The target is a DUF6894 domain-containing protein from the bacterium Devosia, and the sequence used may be just one domain of it. The site is a surface of β-strands and neighbouring loops, with charged, polar and hydrophobic side chains.

Target sequence: MPKFTFETQRSDEETEPDFVTGEFDTVEHARREANQAFHEMAMDVRPSAELSTVRVTVKDDQGRIVARRVARFEAEDINP

Starting nanobody (VHH): QVQLQESGGGLVQAGGSLRLSCAASGSTDRLNIMGWYRQAPGKLRELVAAINRRGSTVYADSVKGRFTISRDNAKNTVYLQMNSLKAEDTAVYYCNAERNGVLDIEAYWGQGTQVTVSS

Predicted complex (target, then binder):
């Protein structure tokens, strides 16, 4: 089965991208796995005064990006 | 802009070893992932290995146990130690680097270095 690389990153500036491979029969199956991983990571974000970003990027075995999911989280205390 | 310069390719007998290097220059802050791909004549380009800034790695199954990727973050250089080379390792090897932006990833590619394994 085709192998895909999933690059995951949280932009809290101290976290480097992690990556792992998985085998899926289709690009569409790999994209669905990206959605699931993305949702799980997004649910784990704790909003802060700094910008937080969650990104999942899927690459095929040729290095081509076949999926990207990105969310940006902000929180602001008013009258601090 | 990032420029990647590969070196270390060449002709080697089967069972031999080579070490590839790729130095990045230019705007090299946030080169979070560096790696190697290869392309043999008549074949599609394929991932060989990749490494992040913390040293976490991935390898193609065909090279696992024989190739080792490493990086020197201070020099923005990635290395590929290739041991126990086989004829099927013959290919042009391309350095790849990804520079992270806030919402996007900038990918850069080297020009490639030829590795030829003879019996």
């Amino acid at each position: 089965m085709p192998k895909f690389t999933f690059e995951t990153q949280r932009s809290d500036e101290e976290t480097e991208p992690d990556f792992v491979t998985g085998e899926f029969d289709t690009v569409e199956h790999a994209r669905r796995e990206a959605n699931q991983a993305f949702h799980e990571m997004a649910m784990d974000v704790r909003p802060s005064a700094e910008l937080s970003t969650v990104r999942v990027t899927v690459k095929d075995d040729q290095g081509r990006i076949v999926a990207r999911r990105v969310a940006r989280f902000e929180a602001e205390d008013i009258n601090p | 802009q990032v420029q990647l310069q590969e070196s270390g390719g060449g002709l080697v007998q089967a069972g031999g070893s080579l070490r590839l290097s790729c130095a990045a220059s230019g705007s090299t802050d946030r080169l979070n992932i560096m790696g190697w791909y290869r392309q043999a004549p008549g074949k599609l380009r394929e991932l060989v290995a990749a490494i992040n800034r913390r040293g976490s790695t991935v390898y193609a199954d065909s090279v696992k146990g024989r190739f080792t990727i490493s990086r020197d973050n201070a020099k923005n250089t990635v290395y590929l130690q290739m041991n126990s080379l086989k004829a099927e390792d013959t290919a042009v090897y391309y350095c790849n680097a990804e520079r992270n932006g806030v919402l996007d990833i900038e990918a850069y590619w080297g020009q490639g270095t030829q590795v030829t394994v003879s019996s």

Structures and outcomes alike are a structural model's predictions, plausible but never measured. Numbering is sequential along each chain, and every mutation is in the binder. Each mutant is made from, and compared with, the best design so far. Initially that is the starting nanobody, which the model cannot place confidently on the target.

What is the predicted binding outcome of Gly101Tyr, Asp104Thr and Ile105Arg, at three CDR3 positions with no established contacts?

Result: A reduction in predicted binding. The mutant has no dependable pose either, so contacts cannot explain the loss.

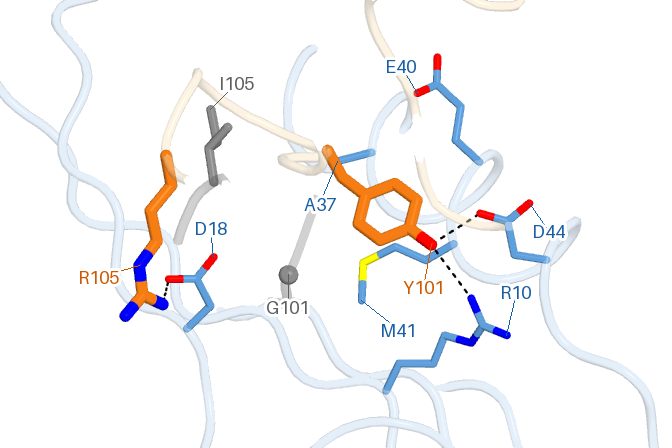
Gly101Tyr and Ile105Arg near target Arg10, Asp18 and Glu40, the old binder overlaid on the new pose, with old side chains gray, new ones orange and target residues blue. In every panel, a dashed line is a polar contact in that particular model; the text goes by what most predictions agree on, which may be fewer bonds.

Predicted weaker or stronger: the binder with Ile33Tyr in CDR1 and Ile51Lys and Val58Phe in CDR2? None of the old residues has a known partner.

Result: Weaker, in the model. Two aromatic rings and a positive charge replace aliphatic side chains, but the placement stays uncertain and the cause unknown.

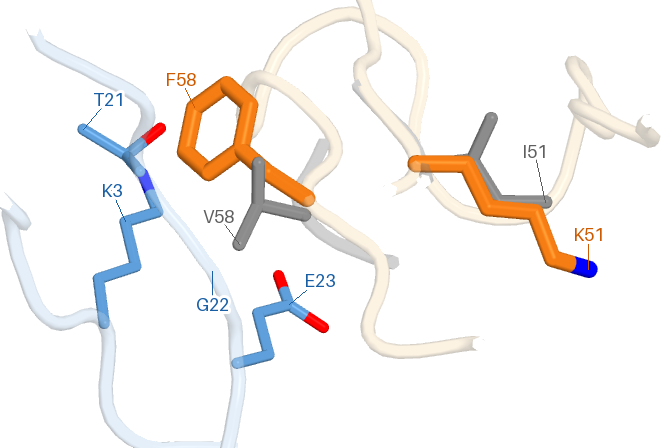
Val58Phe and Ile51Lys with target Lys3, Thr21 and Glu23, the old binder overlaid on the new pose.

Could you tell me whether Ile51Gly, Arg54Lys and Thr57Ser, at CDR2 positions without defined contacts, improve predicted affinity?

Result: No, predicted affinity is steady. Lys54 lies against target Glu16, while Gly51 and Ser57 graze target Phe19, apparently too little to help. The starting design stays.

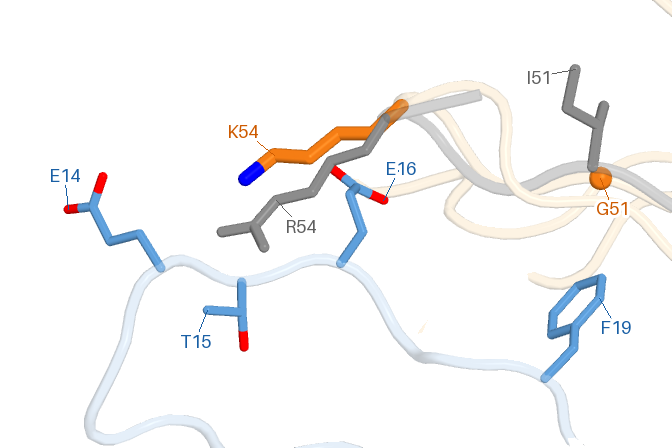
Arg54Lys and Ile51Gly with target Glu16 and Phe19.

Give me a call on Asn100Ser, Gly101Asn and Ile105Phe, in the still unplaced CDR3: keep, cut, or indifferent?

Result: Cut; modelled binding worsens. Losing glycine's flexibility could strain the loop, but no trustworthy pose emerges to support that.

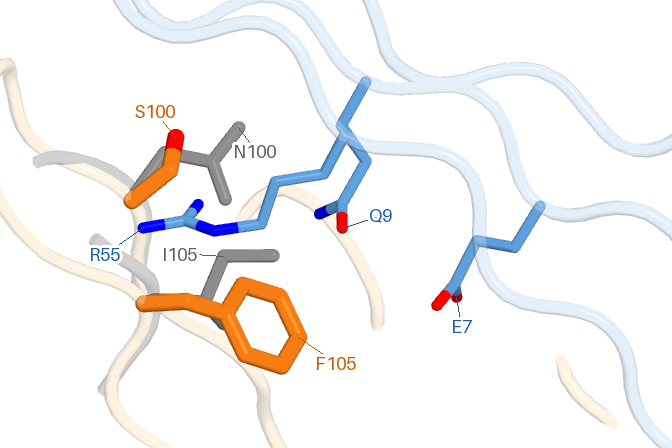
Ile105Phe and Asn100Ser with target Glu7, Gln9 and Arg55, the old binder overlaid on the new pose.

Do Asn52Arg in CDR2 and Glu98Phe and Asp104Asn in CDR3 sacrifice predicted binding strength? The old residues' partners are unknown.

Result: Yes, predicted strength is sacrificed. All three make the binder more positive, which may matter, although the docking remains unresolved.

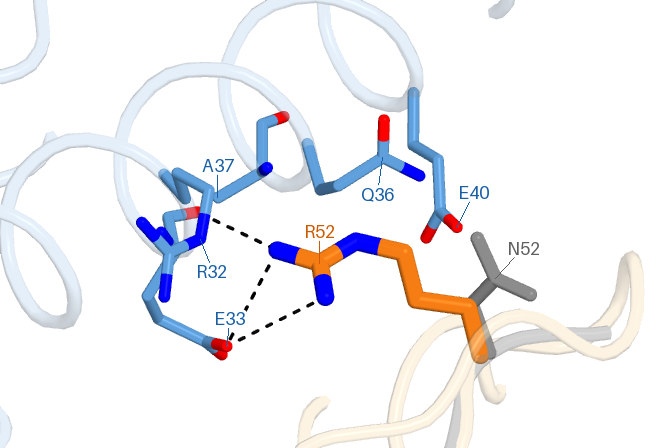
Asn52Arg with target Glu33, Gln36 and Glu40, the old binder overlaid on the new pose.

What is the predicted outcome of Asn100Ser alone, at a CDR3 position with no settled contact?

Result: No meaningful shift in computed binding, and still no reliable pose, so Asn100 stays. The earlier loss involving this mutation probably owes more to Gly101Asn or Ile105Phe.

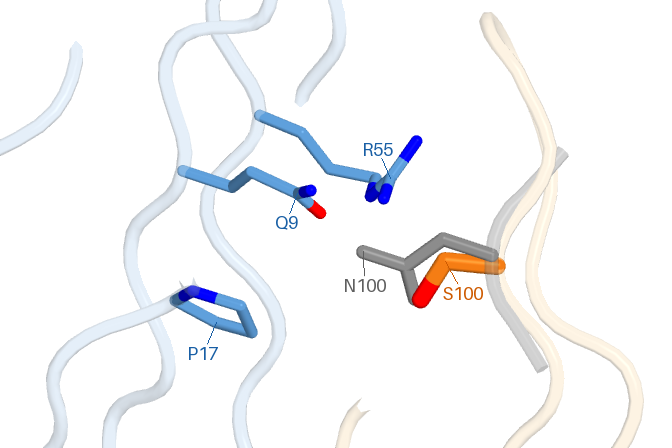
Asn100Ser with target Gln9, Pro17 and Arg55.

Weaker or stronger in the model: the binder with Glu98Asp? This CDR3 glutamate has no identifiable partner.

Result: Stronger, as predicted binding goes, and this becomes the best design so far. The binder now takes a defined position, with Asp98 forming a salt bridge to target Lys59. Aspartate keeps the charge but is one carbon shorter, so the gain likely comes from holding the carboxylate at a better distance, with less flexibility.

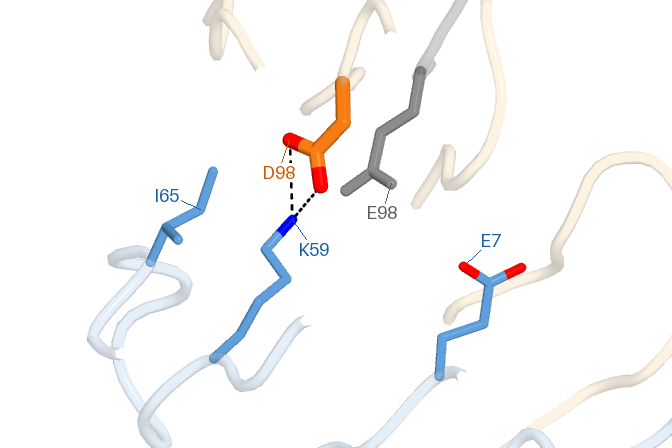
Glu98Asp with target Glu7, Lys59 and Ile65.

Would you tell me whether Leu103Trp improves predicted affinity? This CDR3 leucine rests on target Val70 and Arg72.

Result: No, predicted affinity holds level, and Leu103 stays. Tryptophan keeps both contacts and makes a backbone hydrogen bond with target Arg68, while binder Val102 gains contact with Arg72. The position seems to accommodate a large ring without rewarding it.

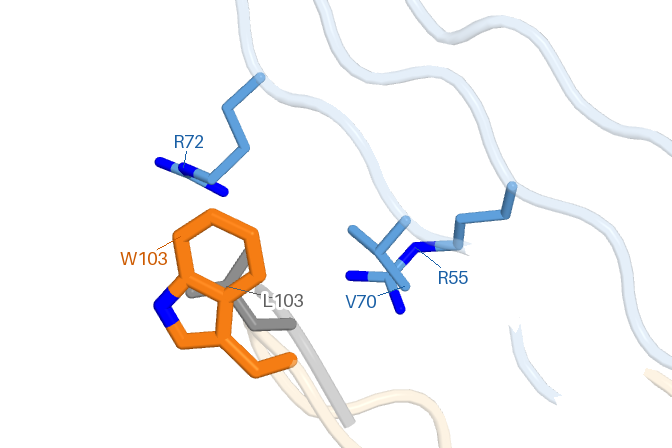
Leu103Trp with target Arg55, Val70 and Arg72.

Keep, cut, or indifferent: Asn96Gln, Asn100Gln and Ala107Ser in CDR3? Asn96 hydrogen-bonds to target Lys59, Asn100 hydrogen-bonds to target Gln9 and leans on Arg55, and Ala107 brushes target Ile65.

Result: Cut; predicted binding worsens. Gln96 still bonds to Lys59 and Ser107 skims Lys59 and Ile65, but Gln100 keeps only Arg55. Binder Asn32 and Asn52 both lose hydrogen bonds to target Glu7, and binder Ser56 leaves target Phe19. The longer amides may shift the binder, with new packing elsewhere failing to compensate.

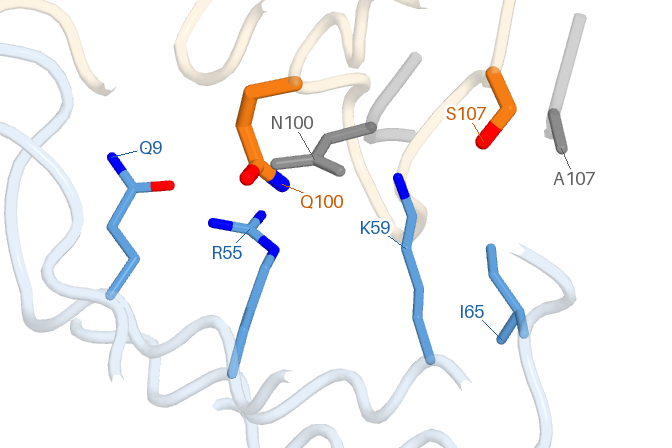
Asn100Gln and Ala107Ser with target Gln9, Arg55, Lys59 and Ile65.

Do Asp98Ser, Asn100Ser and Ile105Glu cost predicted strength? In CDR3, Asp98 pairs with target Lys59, Asn100 meets target Gln9 and Arg55, and Ile105 sits against target Thr57, Ile65 and Arg68.

Result: Yes, a great deal of predicted strength, and the pose becomes uncertain. Serine cannot form the salt bridge, and glutamate puts a charge where a hydrophobic side chain fitted. Either could be responsible.

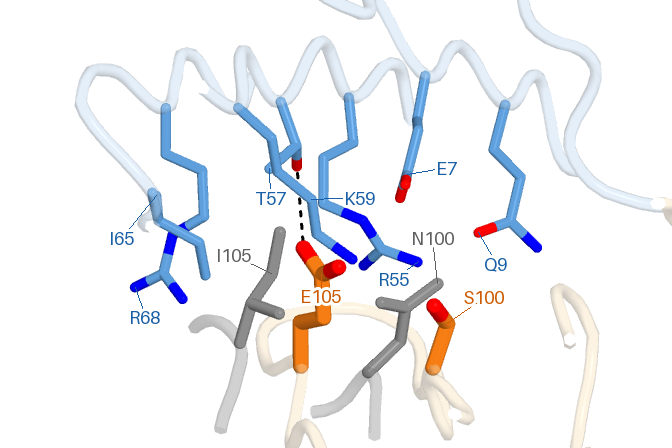
Ile105Glu and Asn100Ser with target Gln9, Arg55, Ile65 and Arg68.

What is the predicted outcome of Arg30Asn in CDR1 with Asn100Gln and Ala107Ser in CDR3? Arg30 has no lasting contact, Asn100 touches target Gln9 and Arg55, and Ala107 just reaches target Ile65.

Result: A large predicted improvement, and all three are carried forward. Gln100 keeps the Gln9 hydrogen bond and Arg55 contact, Ser107 lightly touches target Lys59, Gly63 and Ile65, and Asn30 has no regular partner. Such small differences do not explain the gain. The two CDR3 mutations fared worse alongside Asn96Gln, so that mutation may be harmful, Arg30Asn helpful, or both.

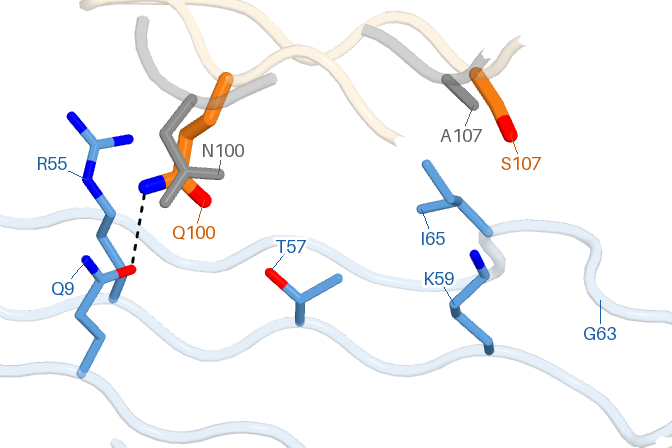
Asn100Gln and Ala107Ser with target Gln9, Arg55, Gly63 and Ile65.

Predicted weaker or stronger: the binder with Val58Asn, Gln100Arg and Asp104Gln? Val58 in CDR2 covers target Phe19, Val20 and Thr21. In CDR3, Gln100 meets target Gln9 and Arg55, and Asp104 grazes target Arg68.

Result: Much weaker in the model, which can no longer place the binder. Adding a positive charge and removing a negative one near target arginines is plausibly costly, as is making a hydrophobic contact polar.

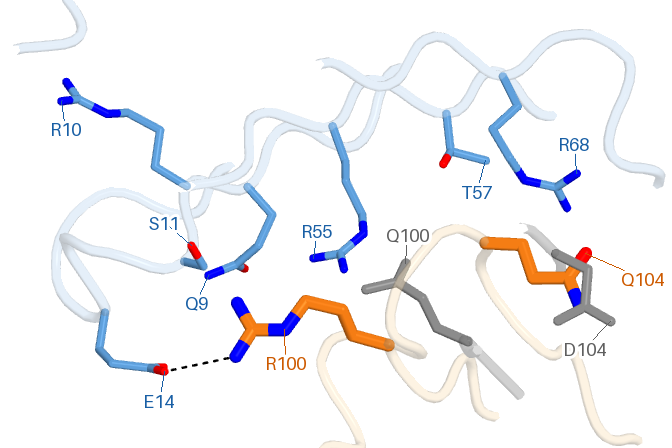
Gln100Arg and Asp104Gln with target Gln9, Arg55 and Arg68.

Can you tell me whether Asn32Leu, Ala50Arg and Val58Ile improve predicted affinity? Asn32 in CDR1 hydrogen-bonds to target Glu7. In CDR2, Ala50 touches target Phe19, and Val58 spans Phe19 to Thr21.

Result: No, predicted affinity drops sharply. Leu32 cannot make that hydrogen bond and lies on target Pro17, while Ile58 loses Val20. Arg50 forms a salt bridge with Glu7 but presses against the like-charged target Lys59. Binder Asn52 loses Glu7, and binder Leu47 loses its backbone bond to target Asp61. The new contacts seem a poor trade for this network.

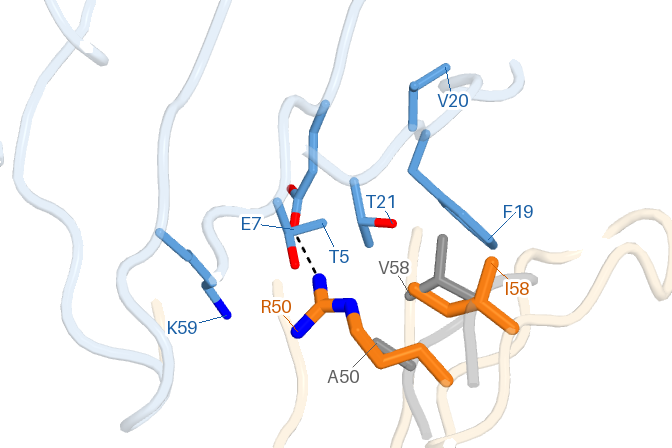
Val58Ile and Ala50Arg with target Glu7, Phe19, Thr21 and Lys59.

Your call on Ile33Gln, Ser56Val and Leu103Ile: keep, cut, or indifferent? Ile33 in CDR1 rests on target Glu7 and Phe19, Ser56 in CDR2 touches Phe19, and Leu103 in CDR3 now has a backbone hydrogen bond with target Arg68.

Result: Cut; modelled binding is far worse. Gln33 keeps its contacts and adds a hydrogen bond to Glu7, but Val56 and Ile103 only skim the target, and the Arg68 bond goes. Binder Asn52 also stops packing on Glu7, and binder Ile105 on Arg68. The two new β-branched side chains may fit their loops poorly.

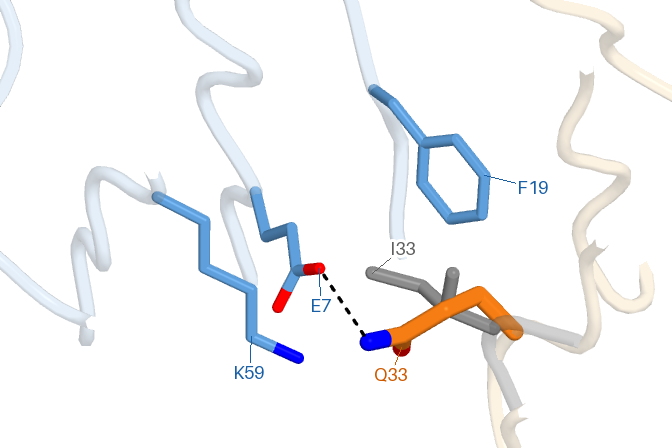
Ile33Gln with target Glu7, Phe19 and Lys59, the old binder overlaid on the new pose.

Do Arg54Lys, Asn96Arg and Asp98Tyr sacrifice predicted strength? Arg54 in CDR2 hydrogen-bonds to the backbone of target Arg10, while Asn96 and Asp98 in CDR3 both hold target Lys59.

Result: Yes, predicted strength falls steeply, and no credible pose remains. A likely reason is that Lys59 loses its negative partner and is offered a positive one, though no mutation is isolated.

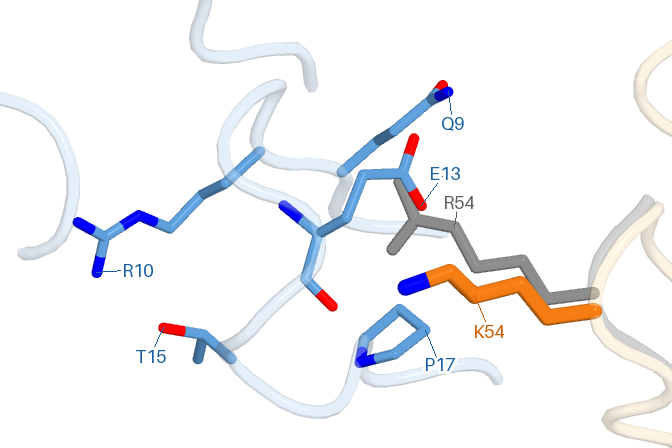
Arg54Lys with target Gln9, Arg10 and Glu13, the mutant overlaid on the earlier design's pose.

What is the predicted outcome of Ile51Gln and Arg53Asp in CDR2 with Leu103Trp in CDR3? Ile51 brushes target Phe19, Arg53 has no consistent partner, and Leu103 has its backbone bond with target Arg68.

Result: An improvement in predicted binding, and all three are kept. Gln51 still brushes Phe19, Trp103 lies on target Arg72, and Asp53 sits near the like-charged target Glu7. Binder Gln100 trades its hydrogen bond to target Gln9 for bonds to Thr57 and Arg68. Binder Gly101 gains a backbone bond with Arg68, while Val102 loses one with Arg55. This resettling of CDR3 may explain the gain, but Leu103Trp alone was neutral earlier, and no single mutation can be credited.

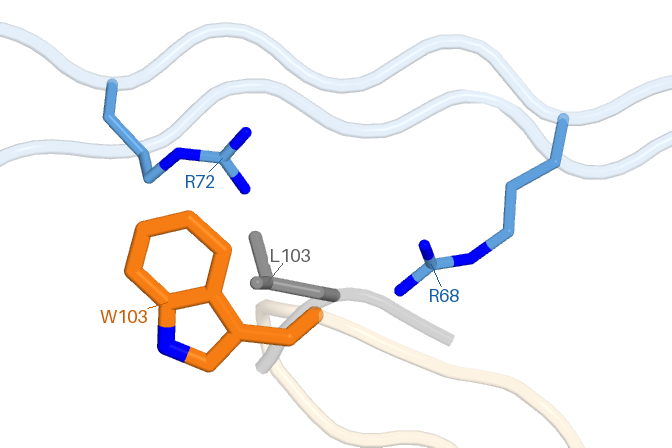
Leu103Trp with target Arg68 and Arg72.

That mutant is the best overall, with a confident modelled interface and far better predicted binding than the start. It carries Arg30Asn, Ile51Gln, Arg53Asp, Glu98Asp, Asn100Gln, Leu103Trp and Ala107Ser.

Final sequence: QVQLQESGGGLVQAGGSLRLSCAASGSTDNLNIMGWYRQAPGKLRELVAAQNDRGSTVYADSVKGRFTISRDNAKNTVYLQMNSLKAEDTAVYYCNADRQGVWDIESYWGQGTQVTVSS

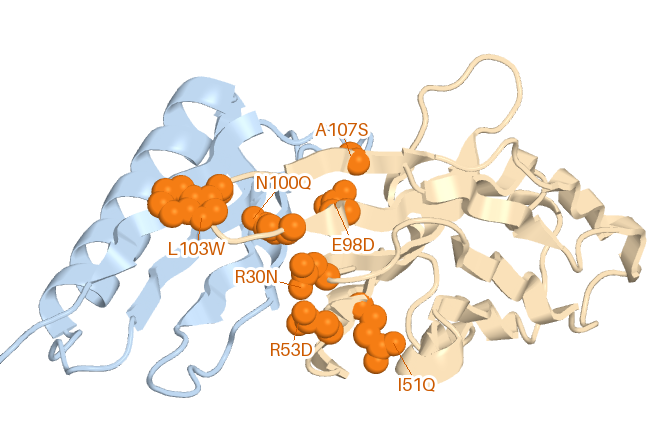
The whole final complex, target pale blue and binder pale orange, with side chains that differ from the start as orange spheres.

The predictions favor a short acid at binder position 98 to pair with target Lys59, the only gain traced to one mutation, supported by Asn96. The rest of CDR3 addresses the target's arginines. Gln100 bonds to target Thr57 and Arg68, positions 101, 102 and 104 make backbone hydrogen bonds with Arg68 or Arg72, Trp103 rests on Arg72, and hydrophobic Ile105 covers target Ile65 and Arg68.

Around target Phe19, the model favors compact side chains: binder Ile33, Ala50, Ser56 and Val58. Target Glu7 takes hydrogen bonds from the amides of binder Asn32 and Asn52. The framework contributes too, with binder Tyr37, Arg45, Leu47 and Trp109 meeting the target loop from Asp61 to Gly63, and the binder's own Asp61 pairing with target Lys3.

The predictions discourage removing the acid at 98, placing arginine near target Lys59 or Arg55, and making binder positions 58 or 105 polar. These warnings are inferences from mutants with several changes, which also suggest that one new hydrogen bond or salt bridge is not worth disturbing the surrounding contacts.